User: What is the target, and where does the binder sit on it?

Expert: It is the UPF0235 protein BJ993_003877 from Nocardioidaceae, possibly just one domain. The site combines an acidic N-terminal loop with a hydrophobic patch formed by loop, strand and helix residues. Every structure and binding effect discussed here is a computational prediction, not a measurement.

User: Here is the target: MEIEPDQPWWRPEQGSTTTWLLSVRVQPGASRTGVAGPTGPEGAELKVRLASPPVDGRANEELVRWLARELGVPRSAVTLVRGQTSRSKQLRIDTTNRRS

And the starting nanobody: QVQLVESGGGLVQAGGSLRLSCAASRRIRSFAAMAWFRQAPGKEREFVAKIIIPFNITTYGDSVKGRFTISRDNAEYLVYLQMDSLKPEDTAVYYCAAPESFSNSGRAESYDYWGQGTQVTVSS

Structure prediction before any mutation:
Amino acid sequence: MEIEPDQPWWRPEQGSTTTWLLSVRVQPGASRTGVAGPTGPEGAELKVRLASPPVDGRANEELVRWLARELGVPRSAVTLVRGQTSRSKQLRIDTTNRRS
Amino acid sequence: QVQLVESGGGLVQAGGSLRLSCAASRRIRSFAAMAWFRQAPGKEREFVAKIIIPFNITTYGDSVKGRFTISRDNAEYLVYLQMDSLKPEDTAVYYCAAPESFSNSGRAESYDYWGQGTQVTVSS
């Protein structure tokens, strides 16, 4: 019996032991990049405030840089797979080379 | 080899507080999650609290929600369980646990590393 459900915003990619999917909703224009907690219907996305200008395409670069640092993986291990131009984004995280 | 060591257990009166610590032999950020479980005599091991390490997202068992708080130390080797408003039914051996994989389930079967436990006894 499962005592606690998985988080919809952070789950393993089907068929992989090393790859994870992260669903986020980004809010550019913050003073600091950071997690604001689960948000949206049924907590389906993790809200992330980004220290990036709201008027250019740098939000994706900041998100990837910040996630790689927080997760301890190379930047190449973080792939934006959906939401290039949307505040709702999905990223794939390869944990194979994660620092222990 | 990962080692986890709990401390901070003891005897406390109902309504009191205790703070448990779990010391890990690896940096806490190397784990996807860390969790506390407890086992009272004659009962199954019960989920108490979990922290998803990269994002510090916490979840709790229904019986402890609002009374217990899981957290981690900025020094990167300690996880805590602050237990407030303790009740006699909180009496148990408390275990910290961590998975080897990137799993963050609340099920005991998902955790690979376990401490030896620390006894908490709450008297009425």

Numbering runs sequentially along each chain, without an antibody scheme. What does F55S/I57F do in the binder's CDR2?

Expert: F55 lies against the target's W9, W10, L22, V35, L46, W66, L67 and L71, while I57 touches W9, P38 and L46. The candidate is predicted to bind worse, so the start remains the baseline. No reliable pose emerges. Serine probably leaves the hydrophobic pocket empty, though either substitution could be responsible.

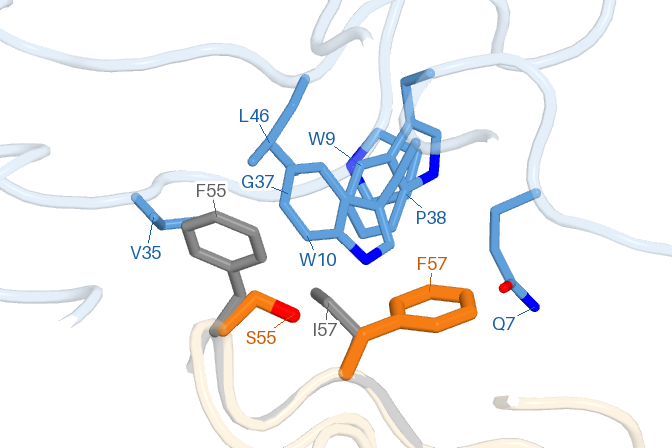
F55S/I57F overlaid on the earlier pose near target W9, V35 and L46, with old side chains gray, new ones orange and target residues blue. Only one of the repeated predictions is pictured each time, with dashes for its possible hydrogen bonds; the text counts only contacts that most of the models share.

User: What about R107L in CDR3, where the arginine only grazes the target's I3?

Expert: It outperforms in silico and becomes the baseline. Leucine packs against I3, plausibly a better partner for that nonpolar side chain than a charged arginine.

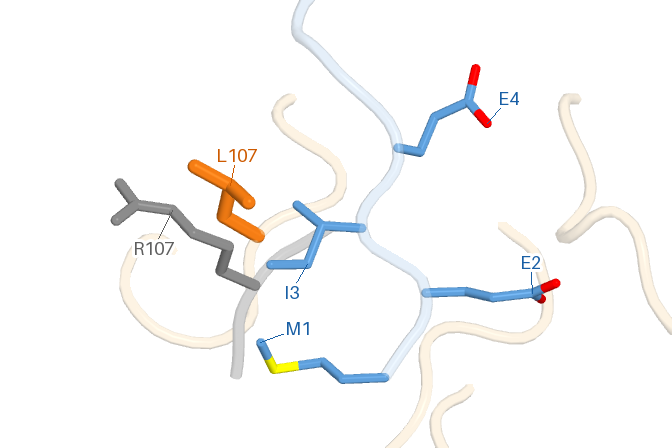
R107L beside target E2, I3 and E4.

User: And I57V/S110G?

Expert: Binder I57 now touches target W9, V35, P38 and L46; S110 in CDR3 has no lasting contact. The pair is predicted to be helpful and is carried forward. Valine keeps W9 and P38, glycine makes no steady contact, and the pose shifts. Binder N104 leaves W10, but K50 gains a salt bridge to target E4, and S63 a backbone hydrogen bond to E2. Those polar contacts may explain the gain, which cannot be assigned to either substitution.

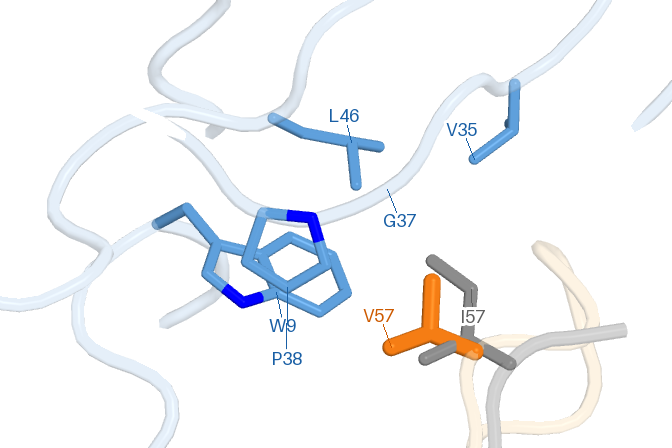
I57V near target W9, P38 and L46.

User: How does R29K/S103R fare?

Expert: R29 in CDR1 makes a backbone hydrogen bond to target R98, sits near its positive charge and touches S100. S103 in CDR3 brushes target W20. This candidate is predicted to bind more tightly and is the new baseline. K29 keeps the bond without the close like-charge pairing, while R103 skims T17 and W20. Binder F102 gains a backbone hydrogen bond to W20, and T59 meets target P5. Less repulsion may help, but the substitutions' effects are not separated.

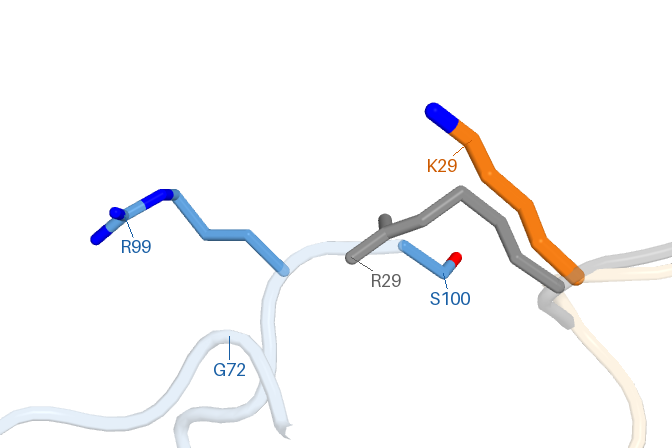
R29K near target R99 and S100.

User: What happens with P54F/A108G?

Expert: P54 in CDR2 rests on the target's helical L71; A108 in CDR3 has no steady partner. The pair is predicted to be very harmful, and the baseline stays. F54 touches L71 and R98, and G108 still has no partner. The contacts don't explain the drop, though either change could loosen a loop.

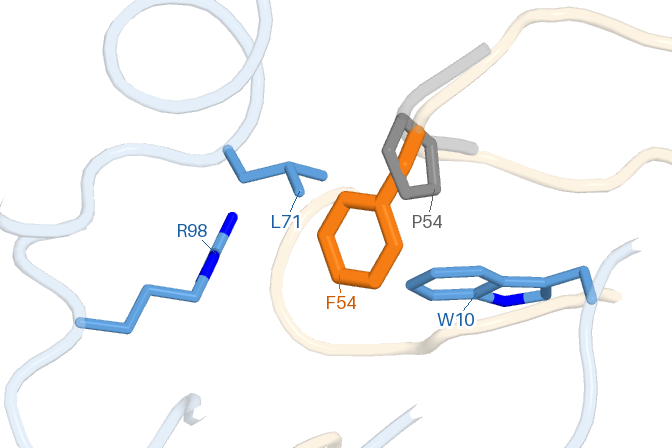
P54F among target W10, L71 and R98.

User: And I52M/L107R?

Expert: I52 in CDR2 packs against target W9, and L107 by now only brushes E4. This underperforms badly in silico and is dropped. Methionine adds W10 and arginine meets E2, but binder F102 loses its bond to W20 and Y111 its packing on E4. Undoing the earlier leucine gain may contribute, as may the longer methionine.

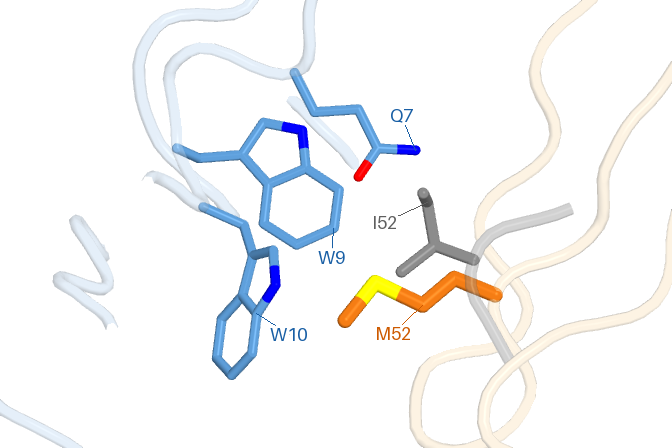
I52M near target Q7, W9 and W10.

User: Suppose the pair is I52M/F102L?

Expert: I52 touches W9, while F102 in CDR3 lies against target W20, T95 and R98, with its backbone bond to W20. Binding is predicted to be much weaker, so neither is kept. L102 retains those contacts and M52 adds Q7 and W10, yet binder E46 and Y111 stop packing on target E2 and E4. Methionine is a suspect, being common to both pairs, but is never tried alone.

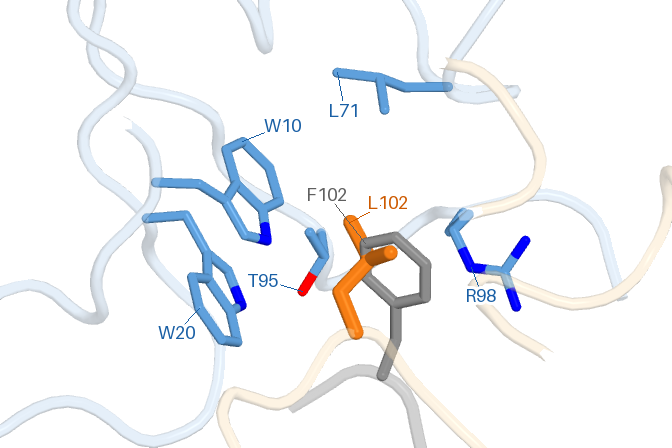
F102L near target W20, T95 and R98.

User: What about I52V alone, at that same W9 contact?

Expert: It is predicted to be harmless, with no clear gain, so the baseline keeps isoleucine. Valine still touches W9, and binder A32 picks up target W20. A compact, branched side chain seems sufficient here.

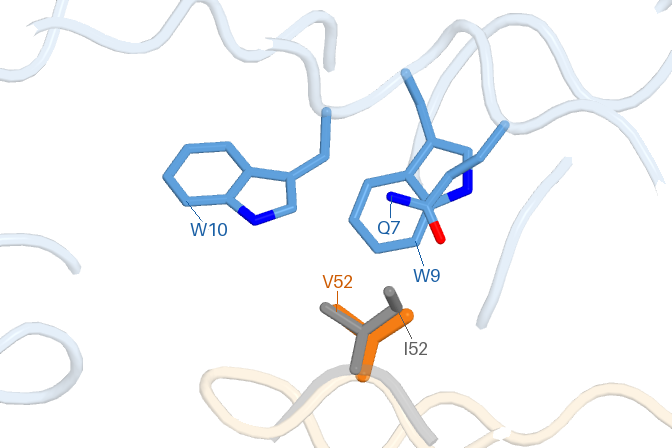
I52V beside target Q7, W9 and W10.

User: How about K50S/F102Y?

Expert: K50 in CDR2 forms the salt bridge to E4 and touches Q7; F102 holds W20, T95 and R98. The candidate is predicted to bind far worse and is set aside. In a shifted pose, serine has no steady contact, while tyrosine hydrogen-bonds to target D6 and touches P12 and W20. Framework E44 and E46 release target M1 and E2. Both the lost charge pair and the relocated ring could matter.

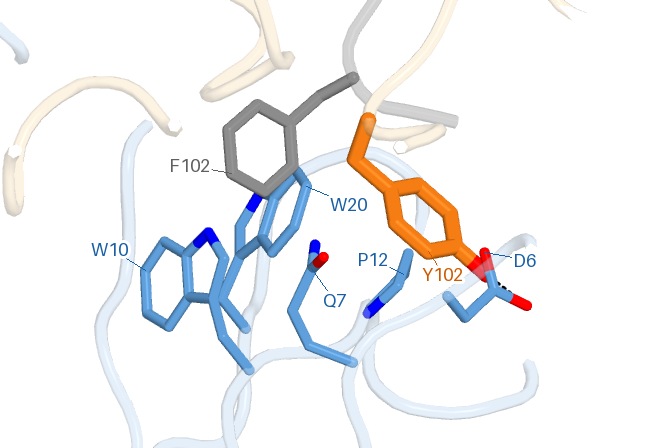
F102Y near target D6, P12 and W20, with the old binder overlaid on the new pose.

User: S105 in CDR3 has no steady target contact. What does S105D do?

Expert: It is predicted to be strongly harmful, leaving the baseline unchanged. The pose shifts, and aspartate only grazes target R32. Added negative charge might be unwelcome near an acidic site, but the contacts give no clear cause.

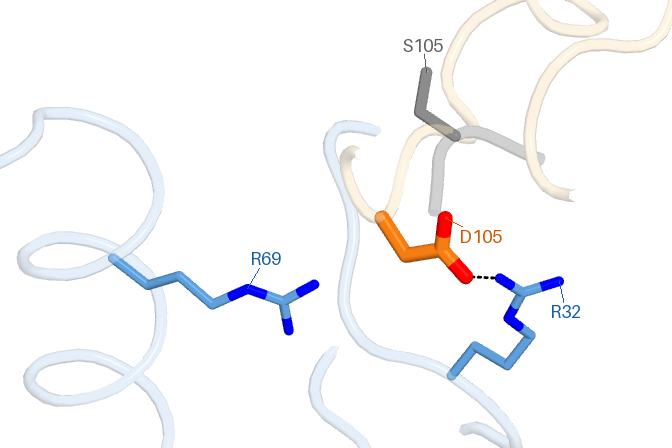
S105D near target R32 and R69, with the old binder overlaid on the new pose.

User: And K29P/F55Y?

Expert: K29 has its backbone bond to R98, and F55 fills the hydrophobic pocket. The candidate underperforms by a wide margin in silico and is not adopted. No dependable pose is found. Proline may distort CDR1, or tyrosine's hydroxyl may suit the pocket poorly; this pair cannot distinguish them.

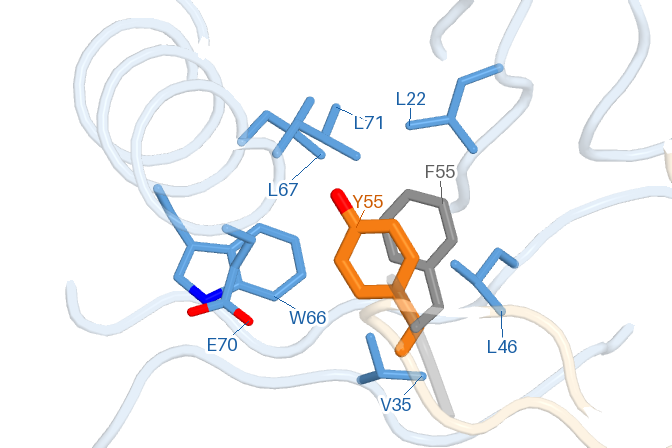
F55Y overlaid on the earlier pose near target L22, L46, W66 and L67.

User: What does F102L/Y111K do?

Expert: F102 contacts W20, T95 and R98, while Y111 in CDR3 packs against and hydrogen-bonds to target E4. The pair is predicted to bind much more weakly and is discarded. Leucine keeps W20 and R98 but loses T95 and the backbone bond, and lysine finds no steady partner. The pose moves: binder E44 and E46 leave the N-terminus, while F37 meets M1 and I3, and A32 meets P5. Positive charge apparently does not guarantee pairing with E4, though the blame may be shared.

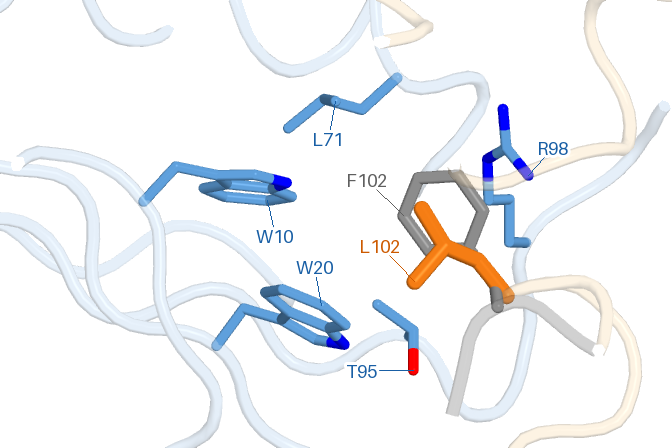
F102L beside target W10, W20, T95 and R98.

User: How does T59K/L107P compare?

Expert: T59 in CDR2 touches target P5 and hydrogen-bonds to Q7; L107 brushes E4. Predicted binding is far worse, so the baseline holds. Lysine merely skims D6, and proline has no lasting contact. Losing threonine's short-range bond, constraining CDR3, or both could account for it.

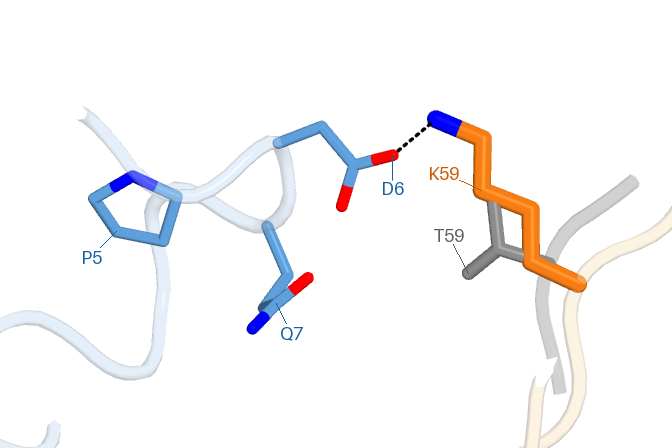
T59K near target P5, D6 and Q7.

User: What about F102S alone, replacing the ring that lies on W20, T95 and R98?

Expert: It is predicted to be harmful, and phenylalanine stays. Serine trades those contacts for a backbone hydrogen bond to T95. Binder N104 gains target T17 and T18, and S30 gains S100, but these evidently do not make up for the ring's packing.

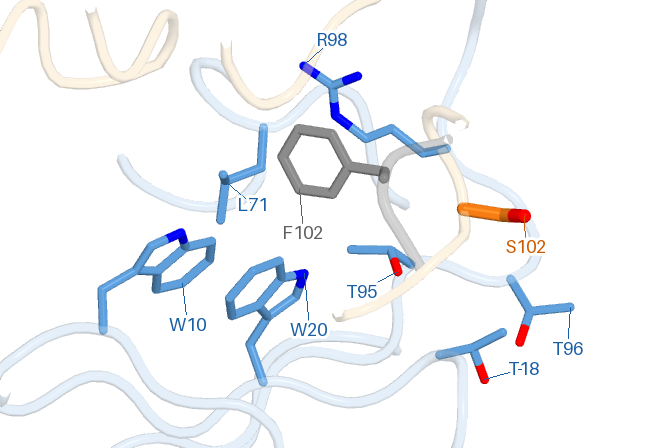
F102S near target W20, T95 and R98.

User: And F55K, at the residue lying against L22, L46, W66 and their neighbors?

Expert: The candidate underperforms severely in silico and is not kept. It yields no trustworthy pose, probably because burying a charge among nonpolar side chains is costly.

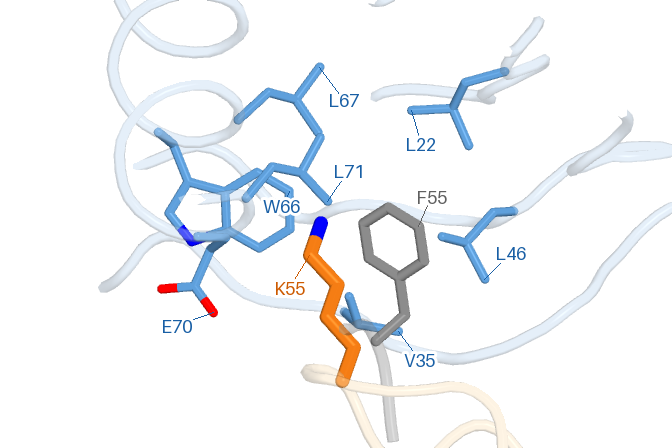
F55K overlaid on the earlier pose near target L22, L46, W66 and E70.

User: Y111 both packs on and hydrogen-bonds to E4. What does Y111F do?

Expert: It is predicted to bind much worse, so tyrosine remains. Phenylalanine only grazes E4, and binder T59 loses P5. Since only a hydroxyl is removed, its hydrogen bond likely helps hold the target's N-terminal loop in place.

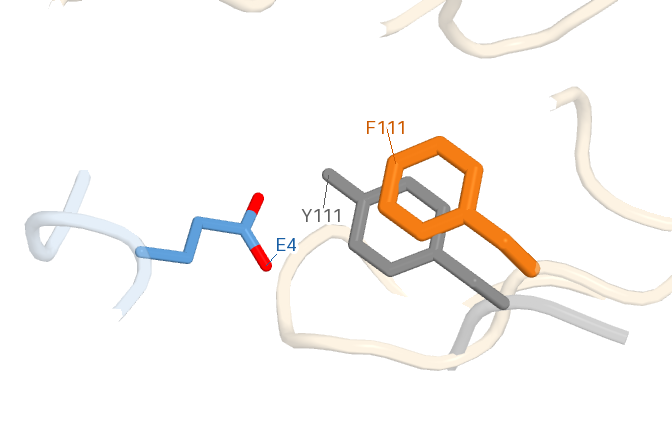
Y111F beside target E4.

User: And F55Y by itself, in the pocket lined by W9, W10, L22 and the helix?

Expert: It is predicted to be very harmful, and the baseline stands. No reliable pose appears, so tyrosine alone can reproduce the kind of drop seen with K29P/F55Y. The pocket probably lacks room or a partner for the hydroxyl.

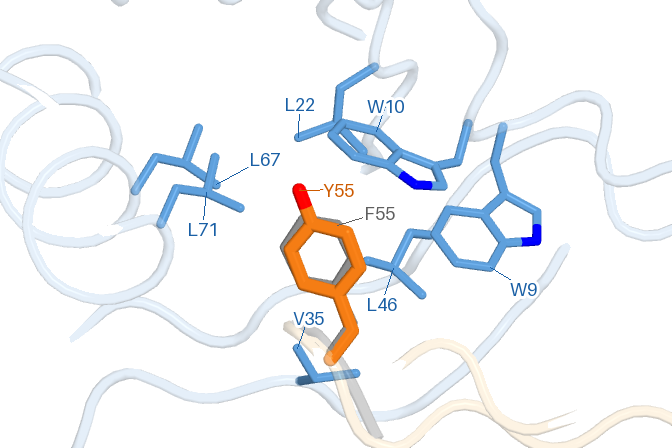
F55Y overlaid on the earlier pose near target W9, W10, L22 and L71.

User: Which design is best overall?

Expert: The one carrying R29K/I57V/S103R/R107L/S110G, which is predicted to bind far better than the start, with a confidently modelled interface.

Its sequence is: QVQLVESGGGLVQAGGSLRLSCAASRRIKSFAAMAWFRQAPGKEREFVAKIIIPFNVTTYGDSVKGRFTISRDNAEYLVYLQMDSLKPEDTAVYYCAAPESFRNSGLAEGYDYWGQGTQVTVSS

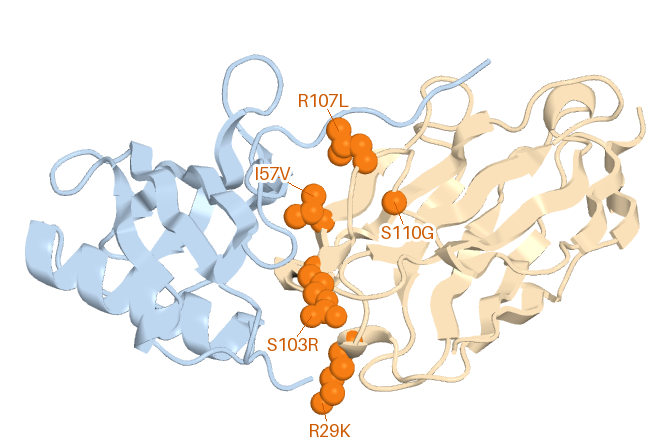
The final complex, with the target pale blue, the binder pale orange and side chains that differ from the start as orange spheres.

User: So what does this target want from a binder?

Expert: The predictions favor phenylalanine at binder position 55 for the hydrophobic pocket, flanked by compact nonpolar residues: isoleucine or valine at 52, proline at 54 and valine at 57. F102 provides a second aromatic anchor against target W20, T95 and R98.

Along the target's N-terminal loop, they favor well-placed polar partners: K50 and the Y111 hydroxyl for E4, T59 for Q7, and framework contacts to M1 and E2. Leucine is preferred over arginine at 107, and the best design has lysine at 29 beside target R98.

They argue against polar or charged groups at 55, serine at 102, aspartate at 105 and removing the hydroxyl at 111. Methionine at 52 is also suspect, though only from paired substitutions.